# Interface mutants of a minibinder against a LAGLIDADG homing endonuclease domain

The target is a LAGLIDADG homing endonuclease domain-containing protein from the Microgenomates group, and the sequence used may represent a single domain of it. The site comprises the target's N-terminal strand, an adjoining helix, and nearby loops and helices. The binder is a 63-residue minibinder with a short strand followed by three helices.

Target sequence: MRTISRKDLSREKLGFFLAGFVEGEGSFNVSLRRKADYKVSWQVVMSFNVSQKDPTLLYLLQKELGCGIIKVRKIDNLYSYDTTNPKDIIQKVIPYFQKYPVISISKQKNFAIFCAIAQLMDKGEHRNLIGLRKIIELRETINEGKGRTRKYGIKDVFST

Starting binder sequence: MEFEIEDKTYDEFEKLFKEFKEAIKKGDKEKVDELAEAMAKLASPELAFLLGDVAYQKKKYER

Predicted complex (target, then binder):
């Protein structure tokens, strides 16, 4: 066993440290929720999520982003950080990881798609079927559908 | 902040990081991306400091 320590991190070094943490443990997610009372019958939900058994870095992430909620799952004491508020995603989460990018090409591509969808939603594109189709088509390319188990896809929205 | 890492994992990361820095010196973009991906796959909370160094060097190289 070897101990790794960093003391007195500058803001820049802290930013890259959190980018490294998010590279390993974080997820930029876009999900669909059926909403019969919505004009287009679907809600697009964007989420930035990190889960850890030790919440120390989750609290640091929350402090540095200035947003998000930390919860604990009682069955196994797993902590999760989540940001789902669209304003916080656009104004806090996205700019932070544009300044301190994640490392791998795959994670960078997923983040870029997440940002593109956020821009479309900020313009209200999710409120009409043309815009919703663009968003779902972009979503289908995140991890090529391999990351999270998806309940709904483009076929469920546009099957008829 | 302090993290405990297995010596085997740390040694594997250090080997990749040395190769990564050499690839940067040579301007070998394909190798830089390959080694960054390999180090990212070692991912654990304990590697956050080390992955932060990778993120910093990669951003600096791309400028």
């Amino acid at each position: 066993m070897r101990t790794i320590s960093r003391k007195d991190l500058s803001r820049e070094k802290l930013g890259f440290f959190l980018a490294g943490f998010v590279e390993g443990e974080g997820s930029f997610n876009v999900s669909l929720r059926r909403k019969a009372d919505y004009k287009v019958s679907w809600q697009v939900v964007m989420s930035f999520n990190v889960s850890q058994k030790d919440p120390t870095l989750l609290y640091l992430l929350q402090k540095e982003l200035g947003c998000g909620i930390i919860k604990v799952r009682k069955i196994d004491n797993l902590y999760s950080y989540d940001t789902t508020n669209p304003k916080d995603i656009i104004q806090k989460v996205i700019p932070y990881f544009q300044k301190y990018p994640v490392i791998s090409i795959s994670k960078q591509k997923n983040f870029a798609i997440f940002c593109a969808i956020a821009q479309l939603m900020d313009k209200g594109e999710h409120r009409n079927l043309i815009g919703l189709r663009k968003i779902i088509e972009l979503r289908e390319t995140i991890n090529e559908g391999k990351g999270r188990t998806r309940k709904y896809g483009i076929k469920d929205v546009f099957s008829t | 902040m302090e993290f405990e890492i297995e010596d085997k994992t740390y040694d594997e990361f250090e080997k990749l990081f040395k190769e990564f820095k050499e690839a940067i010196k040579k301007g070998d973009k394909e190798k830089v991306d390959e080694l960054a991906e390999a180090m990212a796959k070692l991912a654990s909370p304990e590697l956050a400091f080390l992955l932060g160094d990778v993120a910093y060097q990669k951003k600096k190289y791309e400028r």

All structures and effects described here come from computation, and none has been measured by experiment. Each mutant is built on and compared with the reference, the best design up to that point. Swaps are always in the binder.

## The binder's strand, central loop and helical contacts

The first mutant, E4T with A43L, is predicted to weaken binding. In the reference, binder Glu4 only grazes the target's first residues, while binder Ala43 rests on target Gly24. Leucine may be too bulky so close to the target backbone, but the mutant cannot be placed with confidence, so the cause is uncertain.

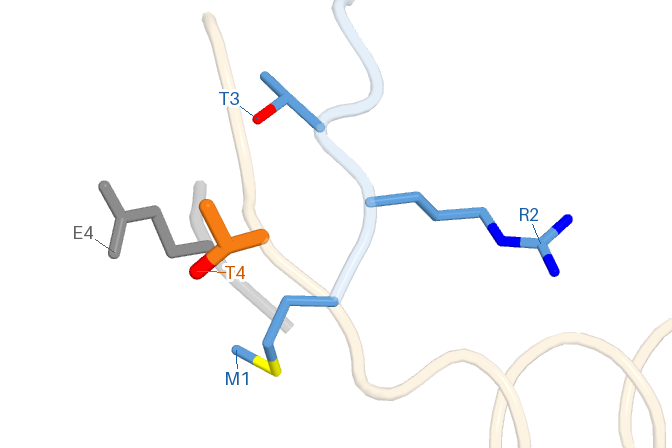
The E4T swap beside target Met1, Arg2 and Thr3, with the old side chain in gray, the new one in orange and target residues in blue. The close-ups each come from a single predicted structure, whose polar contacts are dashed; some don't hold up in repeat predictions, and the text doesn't count them.

A43N and P45K together are predicted to strengthen binding. Binder Asn43 gives up the contact with target Gly24. Binder Pro45 lies against target Glu25 and Gln52, whereas Lys45 hydrogen-bonds to Glu25 through its backbone. Proline has no amide hydrogen to donate, so replacing it may be what allows this bond. The mutant becomes the reference.

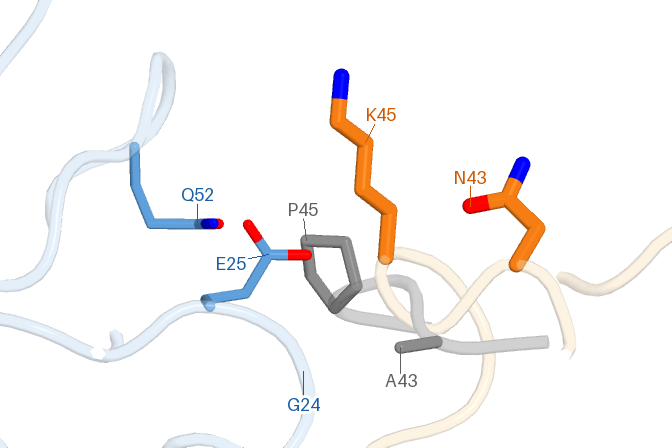
P45K and A43N with target Gly24, Glu25 and Gln52.

Combining E2A, F3W, D33E and E37Q weakens predicted binding. Binder Trp3 keeps the backbone pairing with target Ile4 but trades Phe17 for the polar Gln52, perhaps because the larger ring fits less well. Binder Ala2 and Glu33 make only faint contact with the target's strand and Ile105, respectively. Binder Gln37 adds a hydrogen bond to the target Ile103 backbone, yet the mutant as a whole falls short and is dropped.

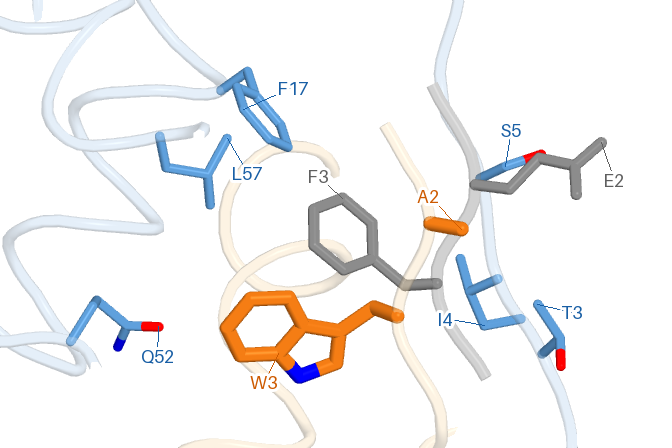
F3W and E2A with target Thr3, Ile4, Ser5, Phe17, Gln52 and Leu57.

Weaker binding is also predicted for M1I with F49V. Binder Ile1 still pairs with the backbone of target Arg6, but touches Leu57 in place of Phe17 and Leu60. Binder Val49 retains target Ile4, Arg6 and Phe17 and loses Leu9. Both branched side chains have less reach than those they replace, and probably fill this hydrophobic patch less completely.

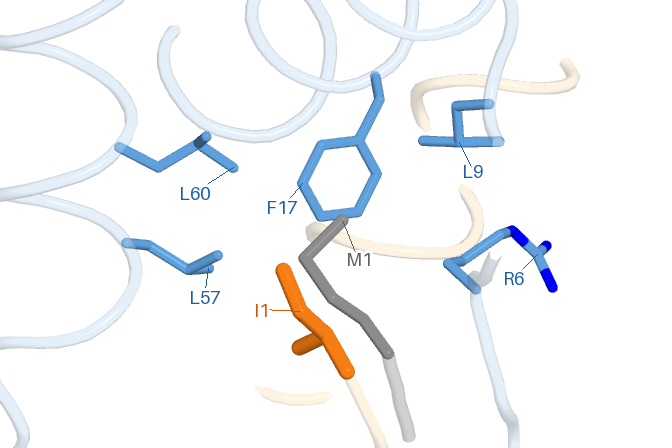
M1I with target Arg6, Leu9, Phe17, Leu57 and Leu60.

The pair E37L and L51V is predicted to weaken binding greatly, and yields no reliable model of the complex. In the reference, binder Glu37 hydrogen-bonds to the backbone of target Ile105, which a leucine side chain cannot do. Binder Leu51 covers target Gly20 and Ile103, and the shorter valine might leave a gap there.

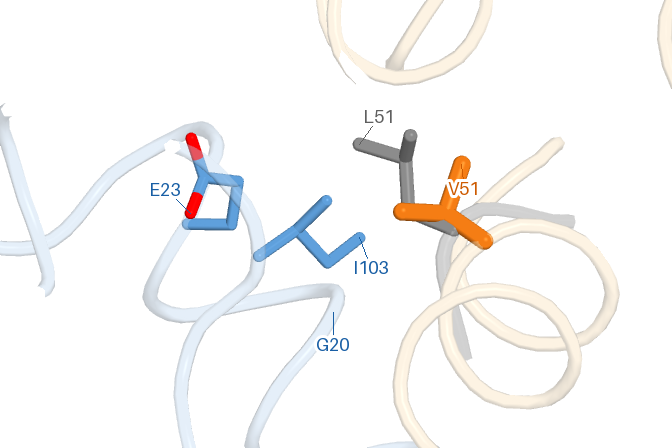
L51V with target Gly20, Glu23 and Ile103.

With E37N and Y56E, predicted binding strengthens greatly. Binder Asn37 preserves the hydrogen bond to the target Ile105 backbone and now nestles against Ile105 as well as Ser104. Binder Tyr56 lies across target Glu12, Lys13 and Phe16; its replacement, Glu56, stays on Phe16 and forms a salt bridge with Lys13, despite the like charge of Glu12 nearby. Binder Lys58 also gains a hydrogen bond to target Gln108. The new charge pair is a plausible contributor, although the swaps are not separated. Both pass into the reference.

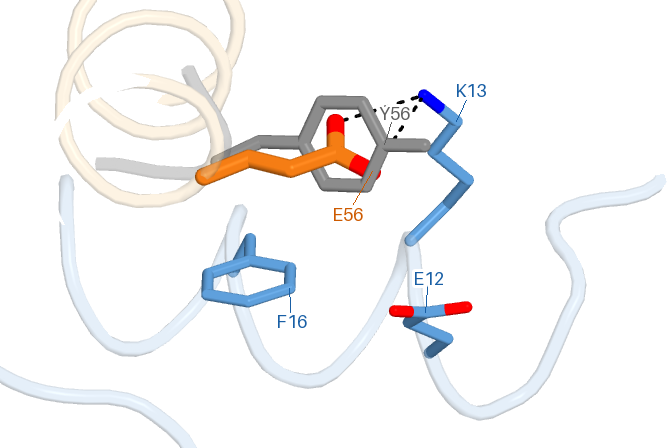
Y56E with target Glu12, Lys13 and Phe16.

The mutant carrying E4K, I5V, A48S and Q57M is predicted to strengthen binding further and becomes the reference. The contacts offer little explanation. Binder Lys4 remains peripheral, Val5 keeps the pairing with target Arg2 and the contact with Ile4, Ser48 stays against target Phe17 and Phe21, and Met57 has no consistent partner. Elsewhere, binder Asp7 gains a hydrogen bond to the target Arg2 backbone, while binder Lys58 loses its bond to target Gln108.

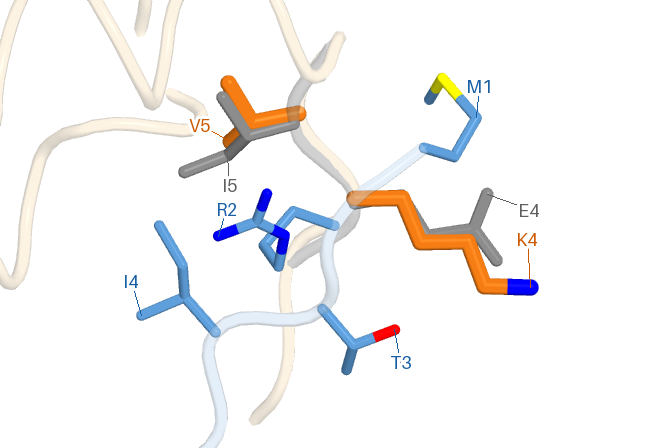
I5V and E4K with target Met1, Arg2, Thr3 and Ile4.

## The binder's third helix and neighboring positions

F49L with A55N is predicted to weaken binding sharply. The reference's Phe49 spans target Ile4, Arg6, Leu9 and Phe17, and its Ala55 sits against target Ile103. A smaller side chain at the former position and a larger, polar one at the latter could each disturb the fit, but the mutant's placement is too uncertain to tell.

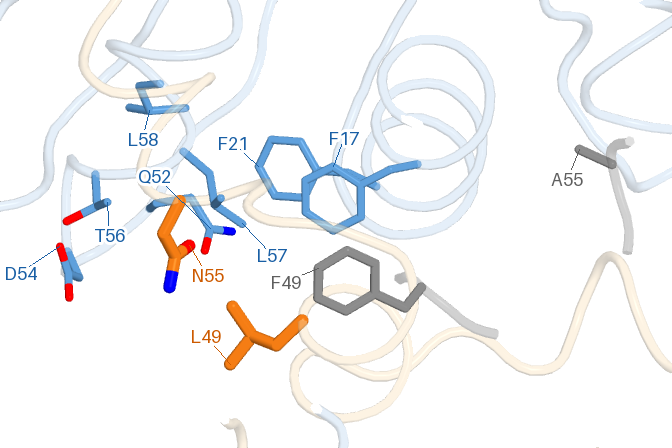
F49L and A55N laid onto the earlier design's pose, with target Phe17, Phe21, Gln52, Asp54, Thr56, Leu57 and Leu58.

A large predicted loss of binding follows K4R, K45R, L50N and E56M, again without a dependable structure. The arginines conserve charge, at the periphery and beside target Phe21 and Glu25. The other swaps alter the chemistry more: binder Asn50 is polar where leucine meets target Ile4, and binder Met56 cannot form the salt bridge with target Lys13.

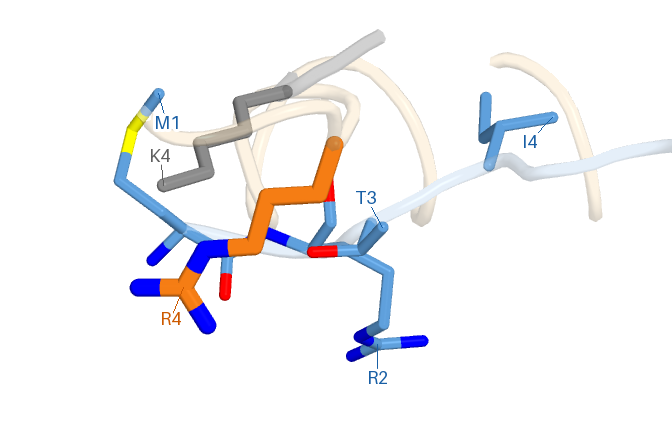
K4R laid onto the earlier design's pose, with target Met1, Arg2, Thr3 and Ile4.

Together, F49W and K59Y are predicted to weaken binding. Binder Trp49 touches the same target residues as phenylalanine. Binder Tyr59 stays on target Phe16 and Pro101 but lacks lysine's hydrogen bond to the Lys99 backbone. Binder Met1 and Asp7 also lose hydrogen bonds to the target's strand. These losses may outweigh a new salt bridge between binder Lys60 and target Glu12.

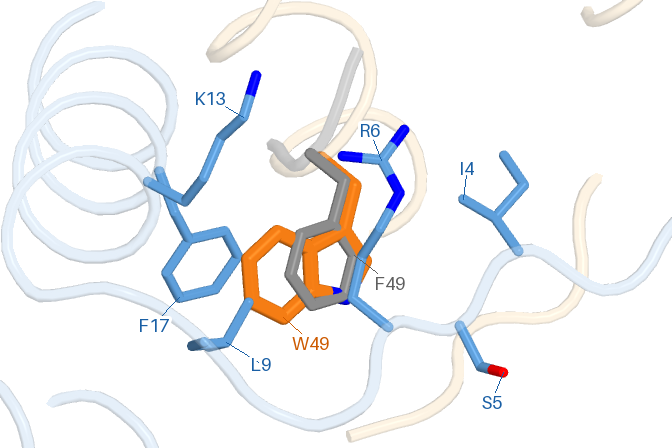
F49W with target Ile4, Ser5, Arg6, Leu9, Lys13 and Phe17.

For E6P, Y10W, V54H and E56I, the prediction is much weaker binding, with no trustworthy arrangement of the chains. Proline constrains a binder loop that scarcely meets the target. Binder Trp10 and His54 add bulk where the reference fits against target Arg2 and Ile4 and against Ile103, respectively, and binder Ile56 removes the charge facing target Lys13. Any of these could contribute.

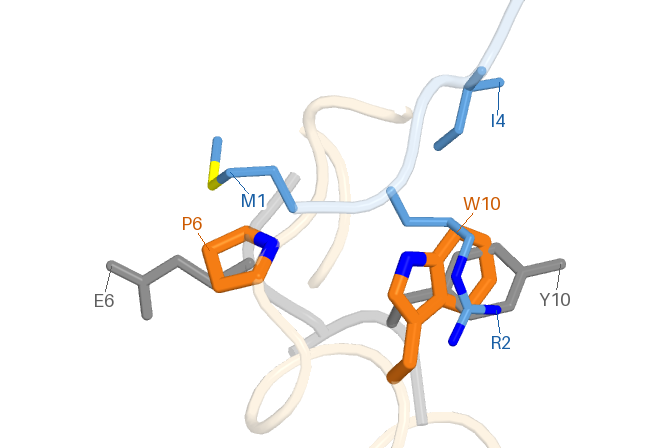
Y10W and E6P laid onto the earlier design's pose, with target Met1, Arg2 and Ile4.

Pairing F49W with D53Y is predicted to weaken binding severely. Binder Tyr53 replaces aspartate's salt bridge to target Arg6 with a hydrogen bond and leans on Arg6 and Phe17. Binder Trp49 now leaves target Ile4 and Leu9 for Leu57. Since it keeps those contacts when paired with K59Y, the two large rings, a helical turn apart, may be crowding each other.

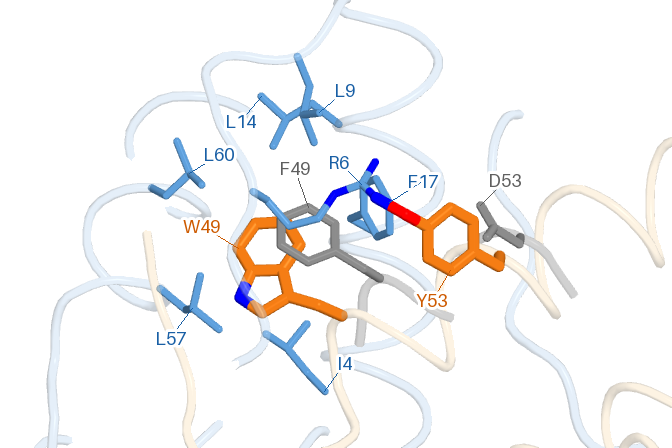
F49W and D53Y with target Ile4, Arg6, Leu9, Leu14, Phe17, Leu57 and Leu60.

E56D with K58F weakens predicted binding markedly and leaves the binder's position unresolved. Binder Asp56 keeps the negative charge but may be too short to engage target Lys13 and Phe16 as glutamate does. Binder Phe58 introduces a bulky ring where lysine only brushes target Ile103, Ile105 and Gln108, so charge and reach are not tested alone.

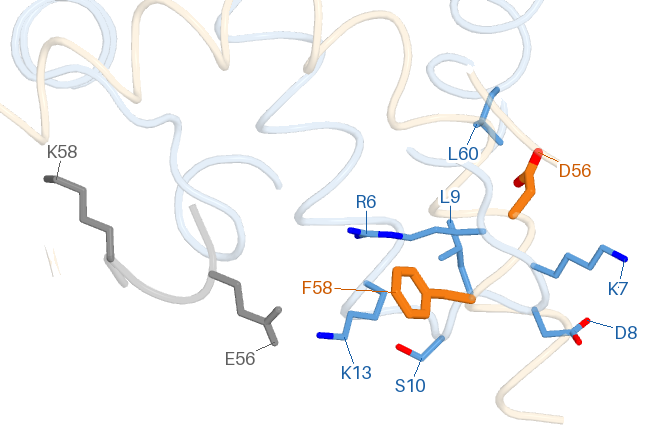
K58F and E56D laid onto the earlier design's pose, with target Arg6, Lys7, Asp8, Leu9, Ser10, Lys13 and Leu60.

Much weaker binding is predicted for K4R with F49N, which also lacks a convincing model. Binder Asn49 puts a small polar group where phenylalanine covers target Ile4, Leu9 and Phe17. This seems the likelier cause, given how little binder Lys4 touches the target, although K4R is never tested by itself.

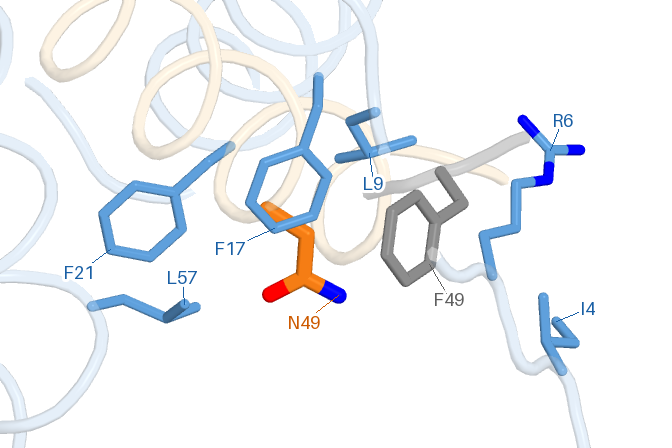
F49N laid onto the earlier design's pose, with target Ile4, Arg6, Leu9, Phe17, Phe21 and Leu57.

## The strand pairing and the rim of the interface

E2V with D33E leaves predicted binding essentially unchanged, and the reference is retained. Binder Val2 only skims target Thr3 and Ser5, against which glutamate rests, and binder Glu33 contacts target Ile105 as aspartate does. Both positions appear tolerant, which suggests that the earlier mutant containing E2A and D33E suffers more from F3W or E37Q.

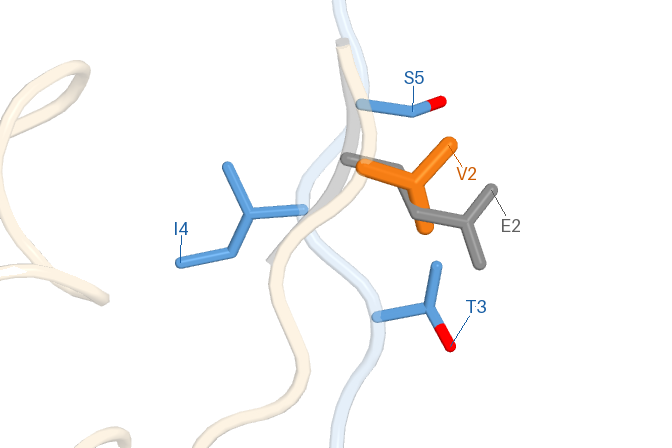
E2V with target Thr3, Ile4 and Ser5.

The swaps V5I, T9I, A55N and E56Y are predicted to weaken binding considerably. Binder Ile5 keeps valine's contacts, and Ile9 stays clear of the target. Binder Asn55 gains target Phe16 and a hydrogen bond to the Pro101 backbone, while binder Tyr56 returns to lying across target Glu12, Lys13 and Phe16 without a salt bridge. The result fits a role for Glu56, though A55N also appears in an earlier mutant with much weaker predicted binding.

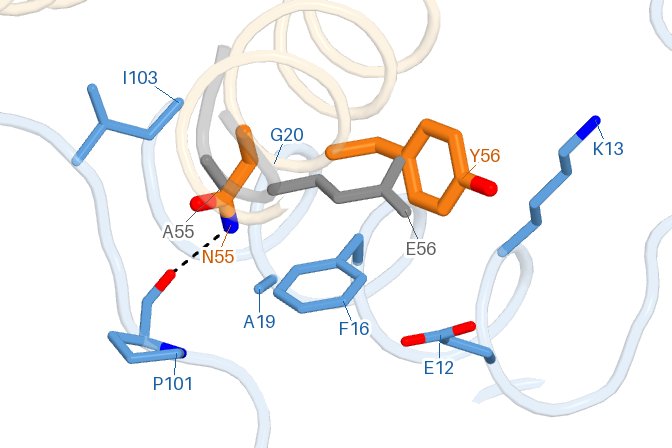
A55N and E56Y with target Glu12, Lys13, Phe16, Ala19, Gly20, Pro101 and Ile103.

V5D with K59F is predicted to weaken binding greatly, and the binder shifts on the target. Binder Asp5 loses both the backbone pairing with target Arg2 and the contact with Ile4, and binder Met1 comes away from target Ser5, Arg6 and Phe17. Aspartate is a poor strand former and ill suited to an isoleucine neighbor, which may explain the unpairing. Binder Phe59 retains target Phe16 and Pro101 but not the hydrogen bond to the Lys99 backbone.

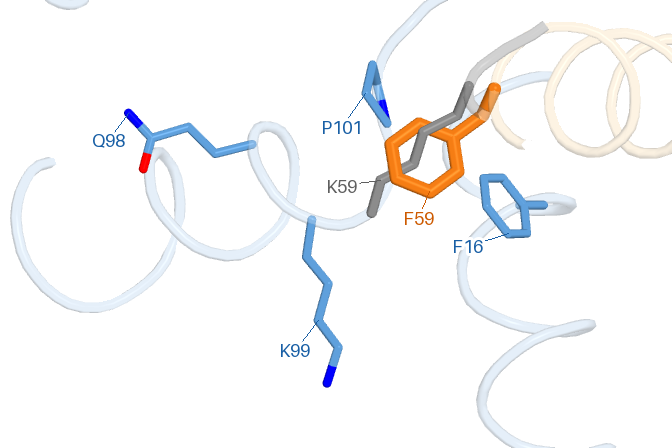
K59F with target Phe16, Gln98, Lys99 and Pro101.

## The resulting interface

The best design carries E4K, I5V, E37N, A43N, P45K, A48S, Y56E and Q57M. It is predicted to bind much more strongly than the starting design, and its interface is modelled with confidence.

Final binder sequence: MEFKVEDKTYDEFEKLFKEFKEAIKKGDKEKVDELANAMAKLNSKELSFLLGDVAEMKKKYER

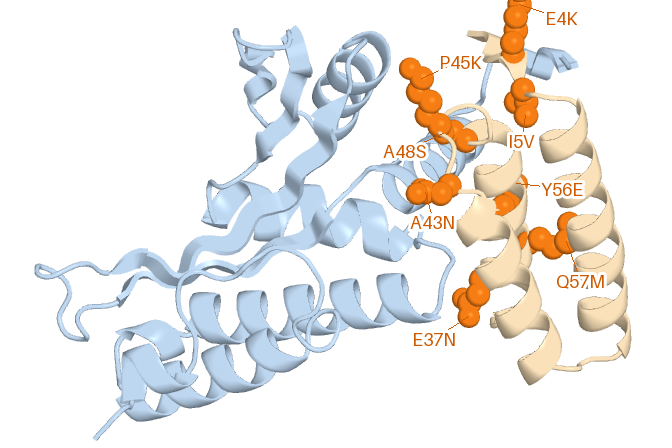
The final complex, with the target in pale blue, the binder in pale orange and the side chains that differ from the start as orange spheres.

Every mutant combines several swaps, so preferences at single positions are inferences. The predictions favor a binder strand that pairs with target Arg2, Ile4 and Arg6 and presents hydrophobic side chains: Met1, Phe3, and valine or isoleucine at position 5. On the third helix they favor binder Phe49 over the patch around target Phe17, and compact nonpolar Leu51, Val54 and Ala55 around target Ile103.

Around this core, the favored designs match target charges, with binder Asp7 and Asp11 at Arg2, Asp53 at Arg6 and Glu56 at Lys13. Binder Asn37 and Lys59 hydrogen-bond to the target backbone at Ile105 and Lys99, and binder Lys45 lies beside target Phe21 and Glu25. Binder positions 2 and 33 appear to allow some variation. The predictions argue against resizing Phe49, placing polar residues at binder positions 5, 49, 50 or 55, replacing Glu56, and exchanging Asp53 or Lys59 for aromatic rings.